Shaping a minibinder against archaeal MoaC

The starting design is an 89-residue helical minibinder that lays its second helix across the strands of its target, the archaeal cyclic pyranopterin monophosphate synthase MoaC. Every structure and binding effect described here is a computational prediction, not a measurement.

Target sequence: MDAIIDISNKPKIKRKAIATGLLLLSEESINKINDGKTKKGDVLEASTIASIQAIKETSRMIPHCHNIPIEGSKVDWSVEESGLRCTVSVITNWNTGVEMEALCGVSNGLLCALDMLKYIEKDSKGQYPETKITDIRVVEKIKY

Starting design: GPIDELRDVVDDIADAYKKLDKAFKKQKGKNSLAIRNKVTEFKIKLNLYQEILEEVEAEGDEEVAEEFMDEFQGTLDAINDFYNKYFAQ

Predicted complex (target, then binder):
């Protein structure tokens, strides 16, 4: 079986992928994000940096992924009623897509946000009863 | 031409999404997480399609505009179908 699929015969074209995911959070966490009063600093700034790092490190984390040059990315945050949504787009000009890079960006961005907010989310028993990462998915892949 | 036609579809998607979002917000508290996630997906697609349209318009690329037509129309249909299934009375 192929370890890394041979894509040498595929054309290099502009490709974009967009992925999204949701971190379910308590109302208190959402309020603290909105007020800018989180203990470990700006959650969204730090989590954006974590997302960017993961986008660039995808082939090192996911062993069957090709090493793909990243030519652009966006990391967008939306505070929803039930939590924090991360949406990541990635652009390349290459002979395979960047959906895994978008997914890794979402995943690690949300993990960073969770880590920075867990001191709020922890209940009296040390558990995280309401905190959940969910709805991680590729929204769309675009080939130009 | 195809760019003009694609712009018209994006405008229709924007209008369909606006109608959906209005109905969705009117039912606040009654919508499941699954419904909310789908409405969010349509918003993300609308924003993406607006970006693609801007890129296509800037390049004058009529062939690329034609290639995207089926996908954009499919999303318009999906928004309208979703609205009719969950929010039409």
């Amino acid at each position: 079986m192929d370890a890394i699929i041979d894509i040498s015969n595929k054309p290099k074209i502009k490709r974009k992928a967009i992925a999204t995911g949701l971190l379910l959070l308590s109302e208190e966490s959402i309020n603290k994000i909105n007020d800018g009063k989180t203990k470990k600093g700006d959650v969204l700034e730090a989590s954006t940096i974590a997302s960017i790092q993961a986008i660039k490190e995808t082939s090192r984390m996911i062993p069957h992924c090709h090493n793909i040059p990243i030519e652009g990315s966006k990391v967008d945050w939306s505070v929803e009623e039930s939590g924090l949504r991360c949406t990541v787009s990635v652009i390349t000009n290459w002979n395979t897509g960047v959906e895994m890079e978008a997914l890794c960006g979402v995943s690690n961005g949300l993990l960073c946000a969770l880590d920075m907010l867990k001191y709020i989310e922890k209940d009296s028993k040390g558990q995280y009863p309401e905190t959940k990462i969910t709805d991680i998915r590729v929204v769309e892949k675009i080939k130009y | 031409g195809p760019i003009d036609e694609l712009r018209d579809v994006v405008d229709d998607i924007a209008d369909a999404y606006k109608k959906l979002d209005k109905a969705f917000k009117k039912q606040k508290g009654k919508n499941s997480l699954a419904i909310r996630n789908k409405v969010t997906e349509f918003k993300i697609k609308l924003n993406l399609y607006q970006e693609i349209l801007e890129e296509v318009e800037a390049e004058g690329d009529e062939e690329v505009a034609e290639e995207f037509m089926d996908e954009f129309q499919g999303t318009l249909d999906a928004i309208n179908d979703f609205y009719n299934k969950y929010f039409a009375q």

In the middle of helix 2, the binder's Ile44 rests on the target's Ile18, Thr20, Thr87 and Val139, while its Leu48 and Ile52 lie against the target's Ile142. Binder glutamates on either side pair with positively charged target side chains. Helix 3 runs alongside the target's C-terminal stretch, from Glu140 to Tyr144.

The first candidate has arginine in place of Lys28, in a binder loop, and phenylalanine in place of Asn37, on helix 2. It is predicted to bind more weakly than the start. Arg28 gains a salt bridge to the target's Glu81, but the phenyl ring cannot reproduce asparagine's hydrogen bond to the target's Arg85. The binder's Glu41 also stops packing against the target's Arg137. These losses may outweigh the gain, though the effects of the two replacements cannot be separated.

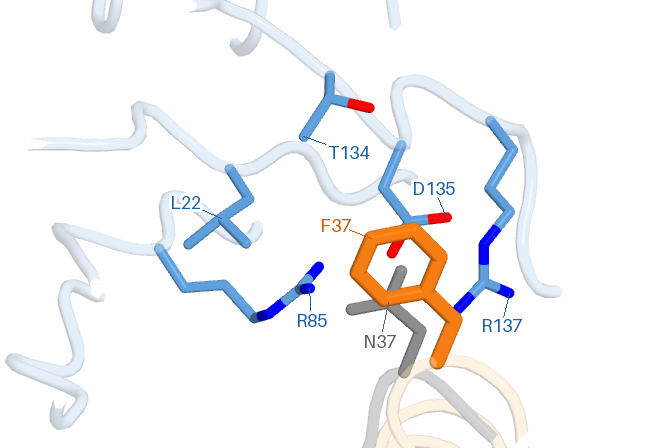
Phenylalanine (orange) in place of Asn37 (gray), with target residues including Arg85, Asp135 and Arg137 in blue. Throughout, dashed lines are the polar contacts of just the one model drawn; the text follows the consensus of the predictions, so the two can differ.

With tyrosine in place of Glu51 on helix 2, predicted binding is much weaker. The glutamate forms salt bridges with the target's Lys16 and Lys74, which a neutral ring cannot do. However, this candidate cannot be placed reliably on the target, so the cause of the drop remains uncertain.

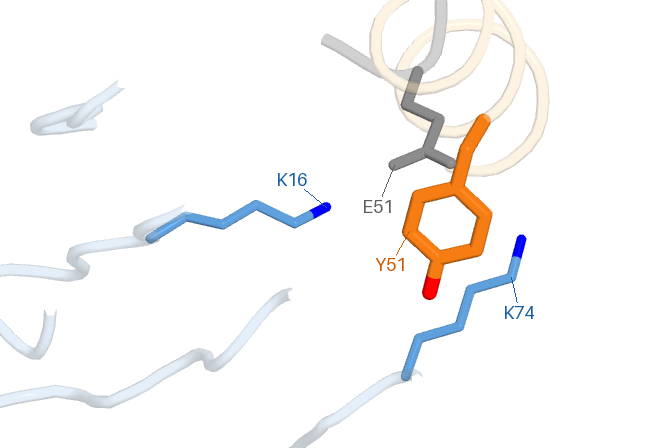
Tyrosine in place of Glu51, shown with the target's Lys16 and Lys74.

Histidine in place of Tyr49, on the same helix, underperforms the start in silico by a wide margin. Tyrosine lies against the target's Glu140 and hydrogen bonds to it, whereas histidine hardly reaches it. The smaller ring seems too short to cover this spot.

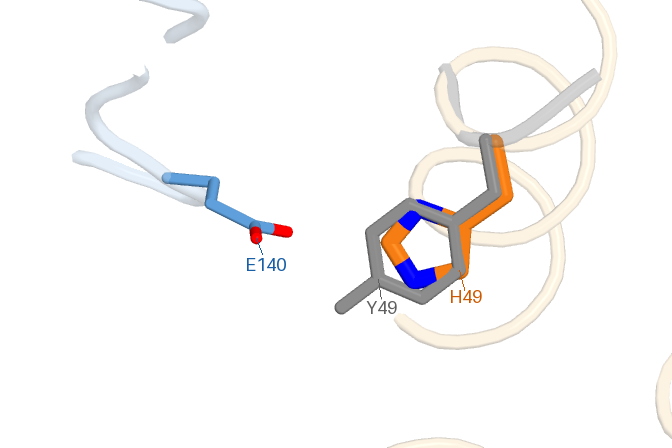
Histidine in place of Tyr49, near the target's Glu140.

A candidate combining glutamine in place of Asn37 with tryptophan in place of Glu51 is predicted to bind far more weakly. It lengthens the amide that hydrogen bonds to the target's Arg85 and removes the charge facing the target's lysines. No trustworthy bound arrangement emerges, so the new contacts are unknown and neither replacement can take the blame alone.

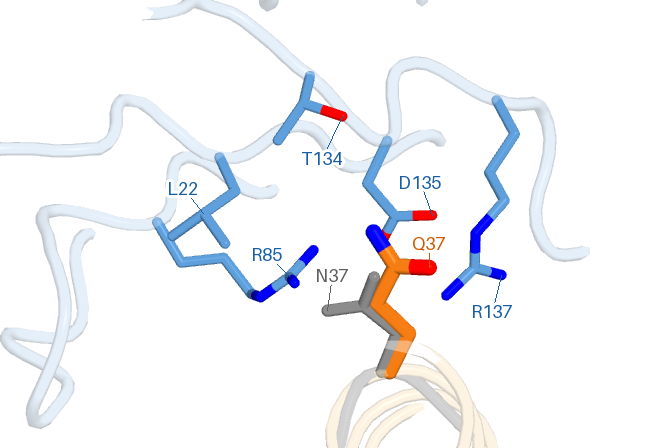
Glutamine in place of Asn37, overlaid on the earlier design's pose beside the target's Arg85, Asp135 and Arg137.

Arginine in place of Lys28, together with leucine in place of Ile52 on helix 2, outperforms the start in silico. Here Arg28, like the lysine before it, has no lasting contact with the target. Leu52 keeps isoleucine's contact with the target's Ile142 and also reaches Tyr144, perhaps because it branches farther from the backbone. That packing is a plausible explanation, although it is not tested alone. Both replacements enter the running best.

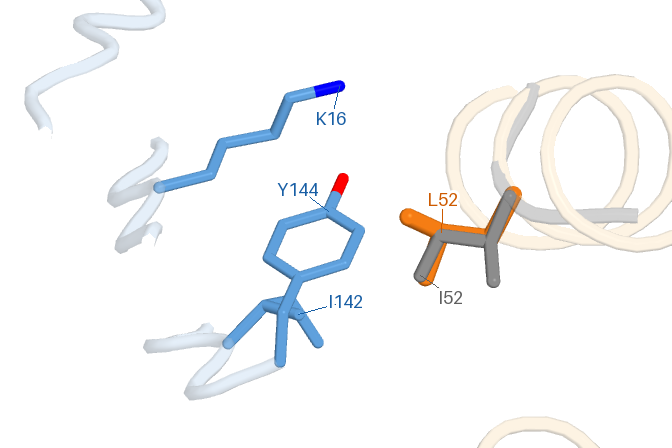
Leucine in place of Ile52, with the target's Lys16, Ile142 and Tyr144.

On helix 3, arginine in place of Glu71 makes predicted binding stronger. The glutamate holds its negative charge close to that of the target's Glu140. Arginine forms a salt bridge there instead, lies against the target's Ile142 and hydrogen bonds to the backbone of its Lys141. The binder's Lys45 now pairs with Glu140 too. Turning repulsion into attraction probably outweighs the loss of a hydrogen bond between the binder's Thr40 and the target's Glu80. Arg71 is carried forward.

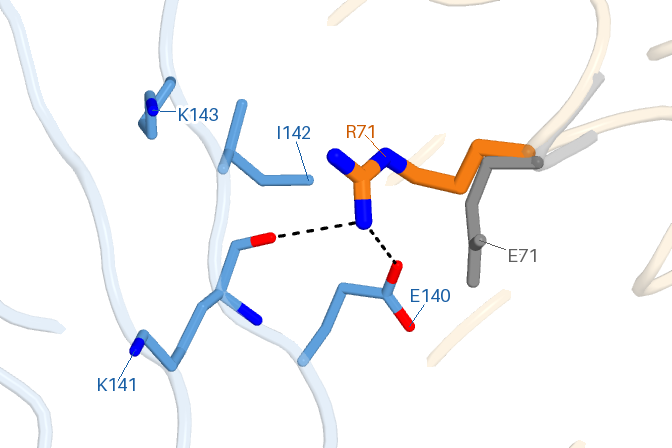
Arginine in place of Glu71, beside the target's Glu140, Lys141 and Ile142.

The next candidate puts aspartate in place of Glu41 on helix 2 and leucine in place of Phe68 on helix 3. It is predicted to bind much more weakly than the running best. Aspartate keeps the salt bridge to the target's Arg137 but no longer packs against it. Phenylalanine covers the target's Ile142 and Tyr144, while leucine only grazes Ile142. The binder's Asn37 and Lys45 lose contacts as well. Both replacements shrink a side chain, and either could contribute.

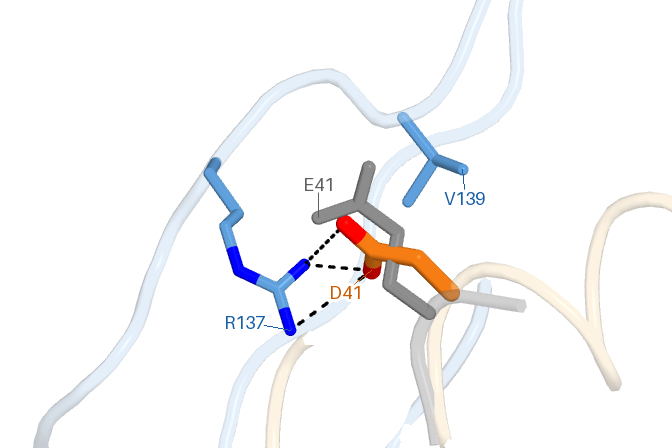
Aspartate in place of Glu41, with the target's Arg137 and Val139.

Tryptophan in place of Glu51, paired with methionine in place of Arg71, leaves predicted binding about the same. Tryptophan trades salt bridges for packing across the target's Lys16, Lys74, Ser89 and Ile91. Methionine stays against the target's Glu140 and Ile142 but lacks arginine's polar bonds. Added packing may offset the lost charge pairs, and position 51 can evidently hold a large ring in some settings. Neither replacement is kept.

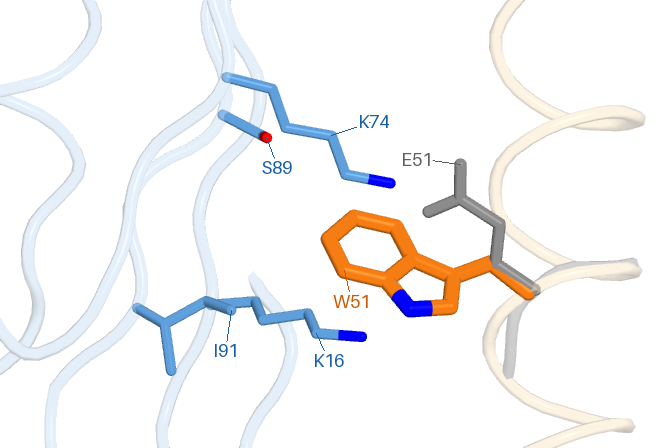
Tryptophan in place of Glu51, with the target's Lys16, Lys74, Ser89 and Ile91.

Phenylalanine in place of Tyr49 performs on a par with the running best in silico. Removing the hydroxyl removes the hydrogen bond to the target's Glu140, yet the ring still rests on that residue, now joined by the binder's Lys45. Taken with the histidine result, this suggests that ring packing matters more here than the hydrogen bond. Tyrosine stays.

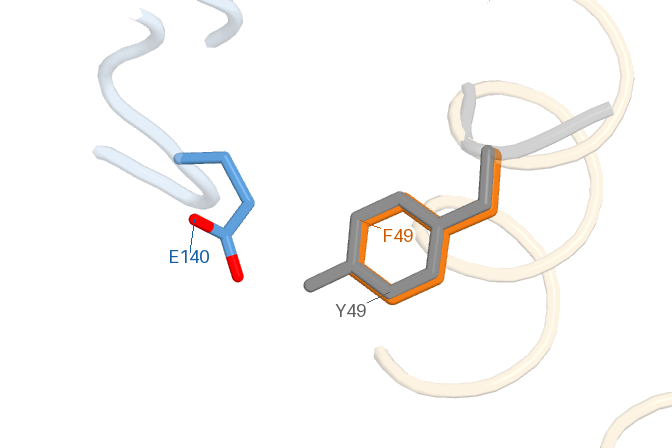
Phenylalanine in place of Tyr49, next to the target's Glu140.

With tryptophan in place of Glu55, farther along helix 2, predicted binding is essentially unchanged. Glutamate forms salt bridges with the target's Lys14 and Lys16, and both touches and hydrogen bonds to its Tyr144. Tryptophan retains only the packing on Tyr144, which the binder's Phe68 loses. New contacts elsewhere, including the binder's Leu48 against the target's Lys16, may compensate. The running best keeps glutamate.

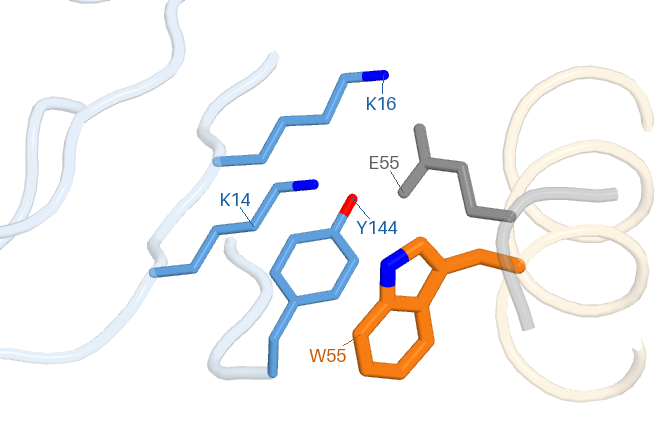
Tryptophan in place of Glu55, with the target's Lys14, Lys16 and Tyr144.

Aspartate in place of Glu41, this time alone, greatly underperforms in silico. Again the salt bridge to the target's Arg137 survives while the packing disappears, and the binder's Lys45 loses its pairing with the target's Glu140. Since aspartate has the same charge, the reach and surface of glutamate's extra methylene group appear to be what counts.

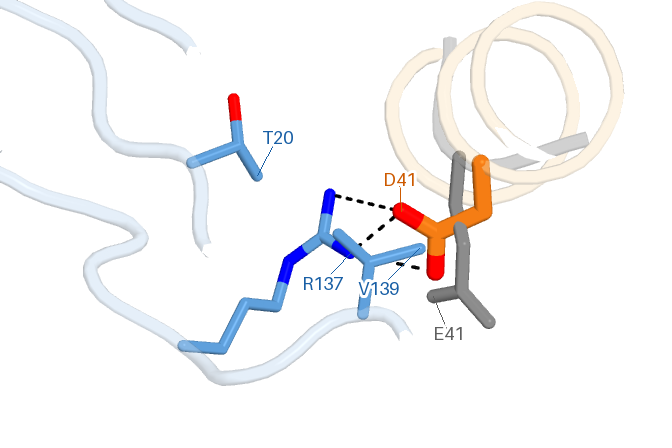
Aspartate in place of Glu41, near the target's Thr20, Arg137 and Val139.

A candidate with valine in place of Leu52 is predicted to bind about as tightly as the running best. The smaller side chain touches the target's Ile142 but not Tyr144. The binder's Arg71 loses packing, while its Thr40 regains the hydrogen bond to the target's Glu80. Reaching Tyr144 from position 52 therefore looks optional, a reason for caution about the earlier gain with leucine. Leu52 remains.

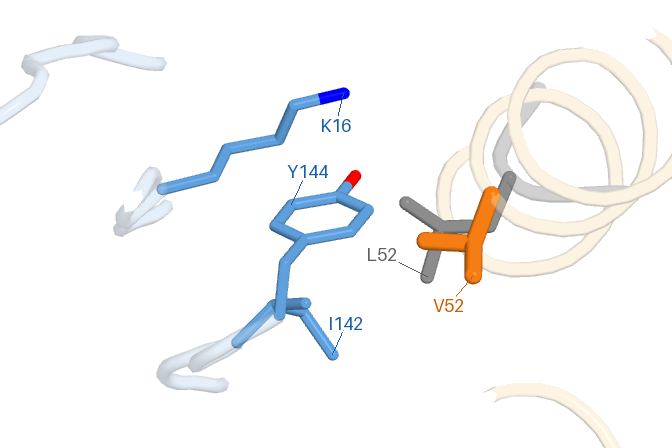
Valine in place of Leu52, with the target's Lys16, Ile142 and Tyr144.

Tryptophan in place of Arg71 gives weaker predicted binding. The ring still covers the target's Glu140 and Ile142, but offers Glu140 a neutral hydrogen bond instead of a salt bridge and drops the bond to the target's Lys141 backbone. The binder's Leu52 and Glu55 also lose contacts. Since the candidate with uncharged methionine holds level, albeit with a second replacement, bulk may matter here as well as charge.

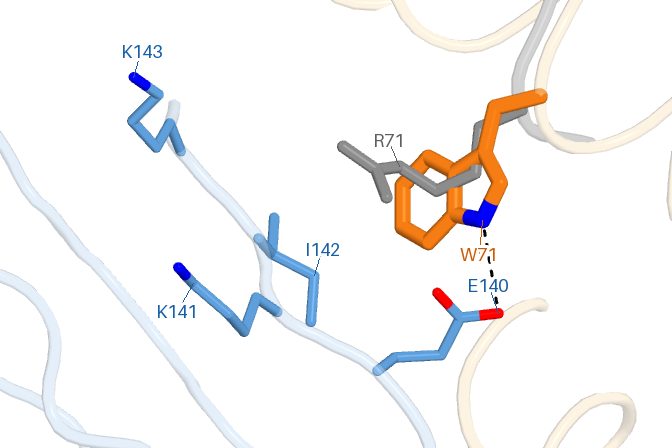
Tryptophan in place of Arg71, beside the target's Glu140, Lys141 and Ile142.

With leucine in place of Val64 and lysine in place of Glu67, both on helix 3, the binder is predicted to bind more tightly. Neither original residue engages the target consistently. Both new side chains reach the target's Tyr144, and the lysine also hydrogen bonds to the backbone of the target's Lys143 and Tyr144. The bond from the binder's Thr40 to the target's Glu80 returns. The pair probably helps by extending the interface over the target's C terminus, and both join the running best.

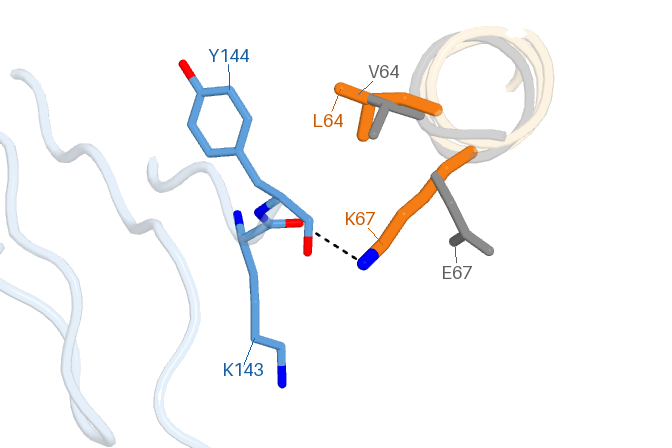
Leucine in place of Val64 and lysine in place of Glu67, with the target's Lys143 and Tyr144.

Aspartate in place of Glu41, combined with asparagine in place of Glu55, makes predicted binding far weaker. Asp41 once more pairs with the target's Arg137 without packing against it. The short, neutral Asn55 gives up glutamate's hold on the target's Lys14, Lys16 and Tyr144. Aspartate alone already causes a large drop, so asparagine's share is unclear.

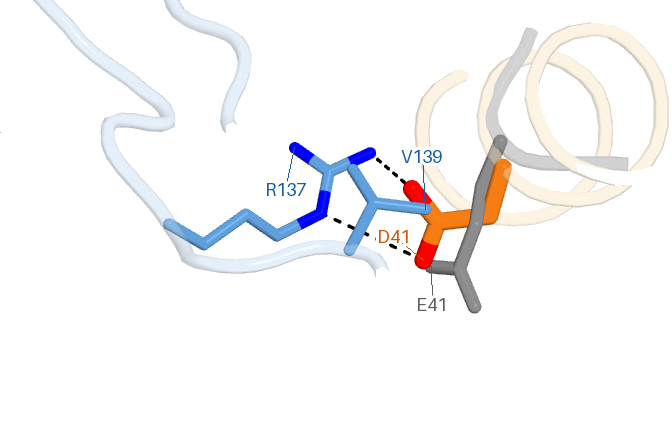
Aspartate in place of Glu41, shown beside the target's Arg137 and Val139.

Arginine in place of Leu48, at the center of helix 2, underperforms sharply in silico. Leucine sits against the target's Glu140 and Ile142. Arginine turns instead toward the target's Ile18, forming a salt bridge with its Asp76 and a hydrogen bond with its Ser89. It also brings positive charge near the target's Lys74, and the binder's Ile44 loses contact with Ile18. The new polar bonds apparently cannot pay for the repulsion and disturbed packing.

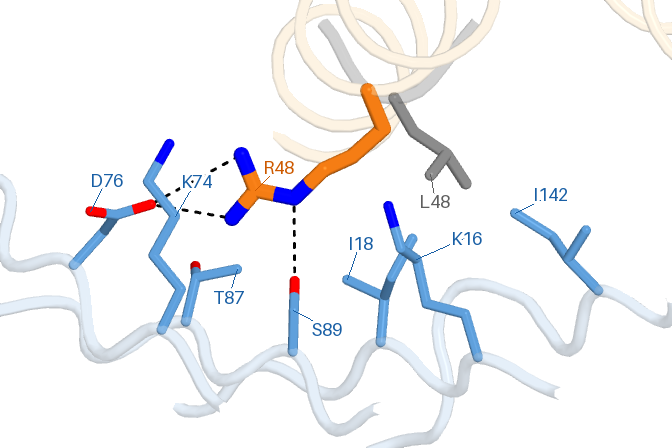
Arginine in place of Leu48, among the target's Ile18, Lys74, Asp76, Ser89 and Ile142.

Serine in place of Thr40, on helix 2, strengthens predicted binding. Both side chains hydrogen bond to the target's Glu80 and rest against its Arg85, so their own contacts do not explain the gain. Nearby, the binder's Gly29 backbone and Arg36 engage the target's Glu81, and Arg36 recovers a hydrogen bond to the target's Ser82, while the binder's Lys67 stops packing against the target's Tyr144. Removing a methyl group may let this end of the helix settle differently. Serine is kept.

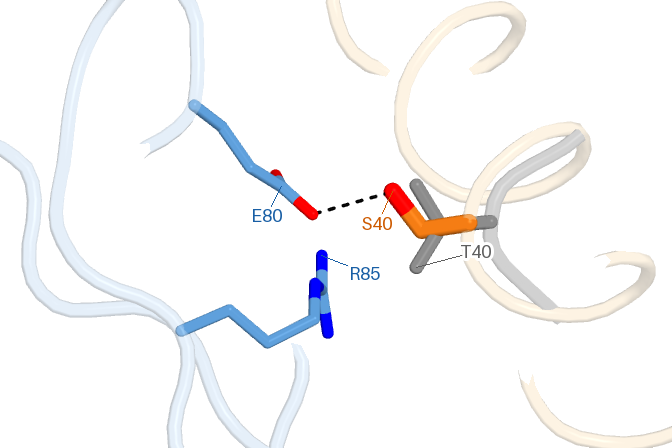
Serine in place of Thr40, with the target's Glu80 and Arg85.

The best design overall carries Arg28, Ser40, Leu52, Leu64, Lys67 and Arg71. It is predicted to bind far more tightly than the start, and its interface is modeled with confidence.

Final design: GPIDELRDVVDDIADAYKKLDKAFKKQRGKNSLAIRNKVSEFKIKLNLYQELLEEVEAEGDEELAEKFMDRFQGTLDAINDFYNKYFAQ

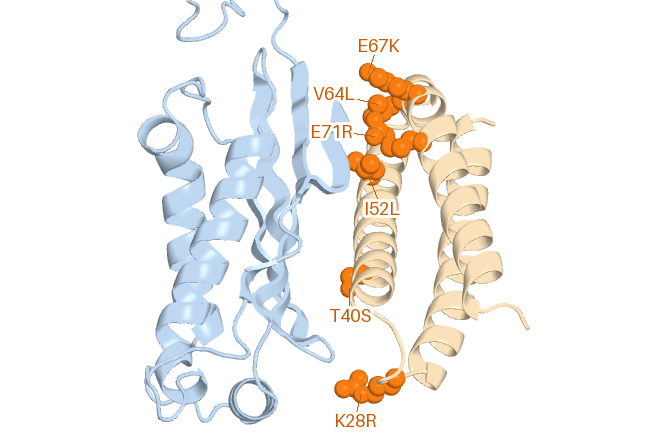
The final complex, with the target in pale blue, the binder in pale orange and side chains that differ from the start as orange spheres.

Against MoaC, the predictions favor a hydrophobic center, with the binder's Ile44, Leu48, Leu52 and Phe68 covering the target's Ile18, Val139, Ile142 and Tyr144. Beside the target's Glu140, they favor tyrosine or phenylalanine at binder position 49 and arginine at 71. Leucine at 64 and lysine at 67, taken together, extend the contact to the target's C terminus. At the other end, the preferred binder residues are serine at 40, a full-length glutamate at 41 against the target's Arg137, and probably asparagine at 37.

Glutamates at binder positions 51 and 55 suit the target's lysines, though tryptophan is tolerated at 55 and, in one combination, at 51. The choices that the predictions advise against are aspartate at 41, arginine at 48, histidine at 49, tyrosine at 51, and glutamate or tryptophan at 71.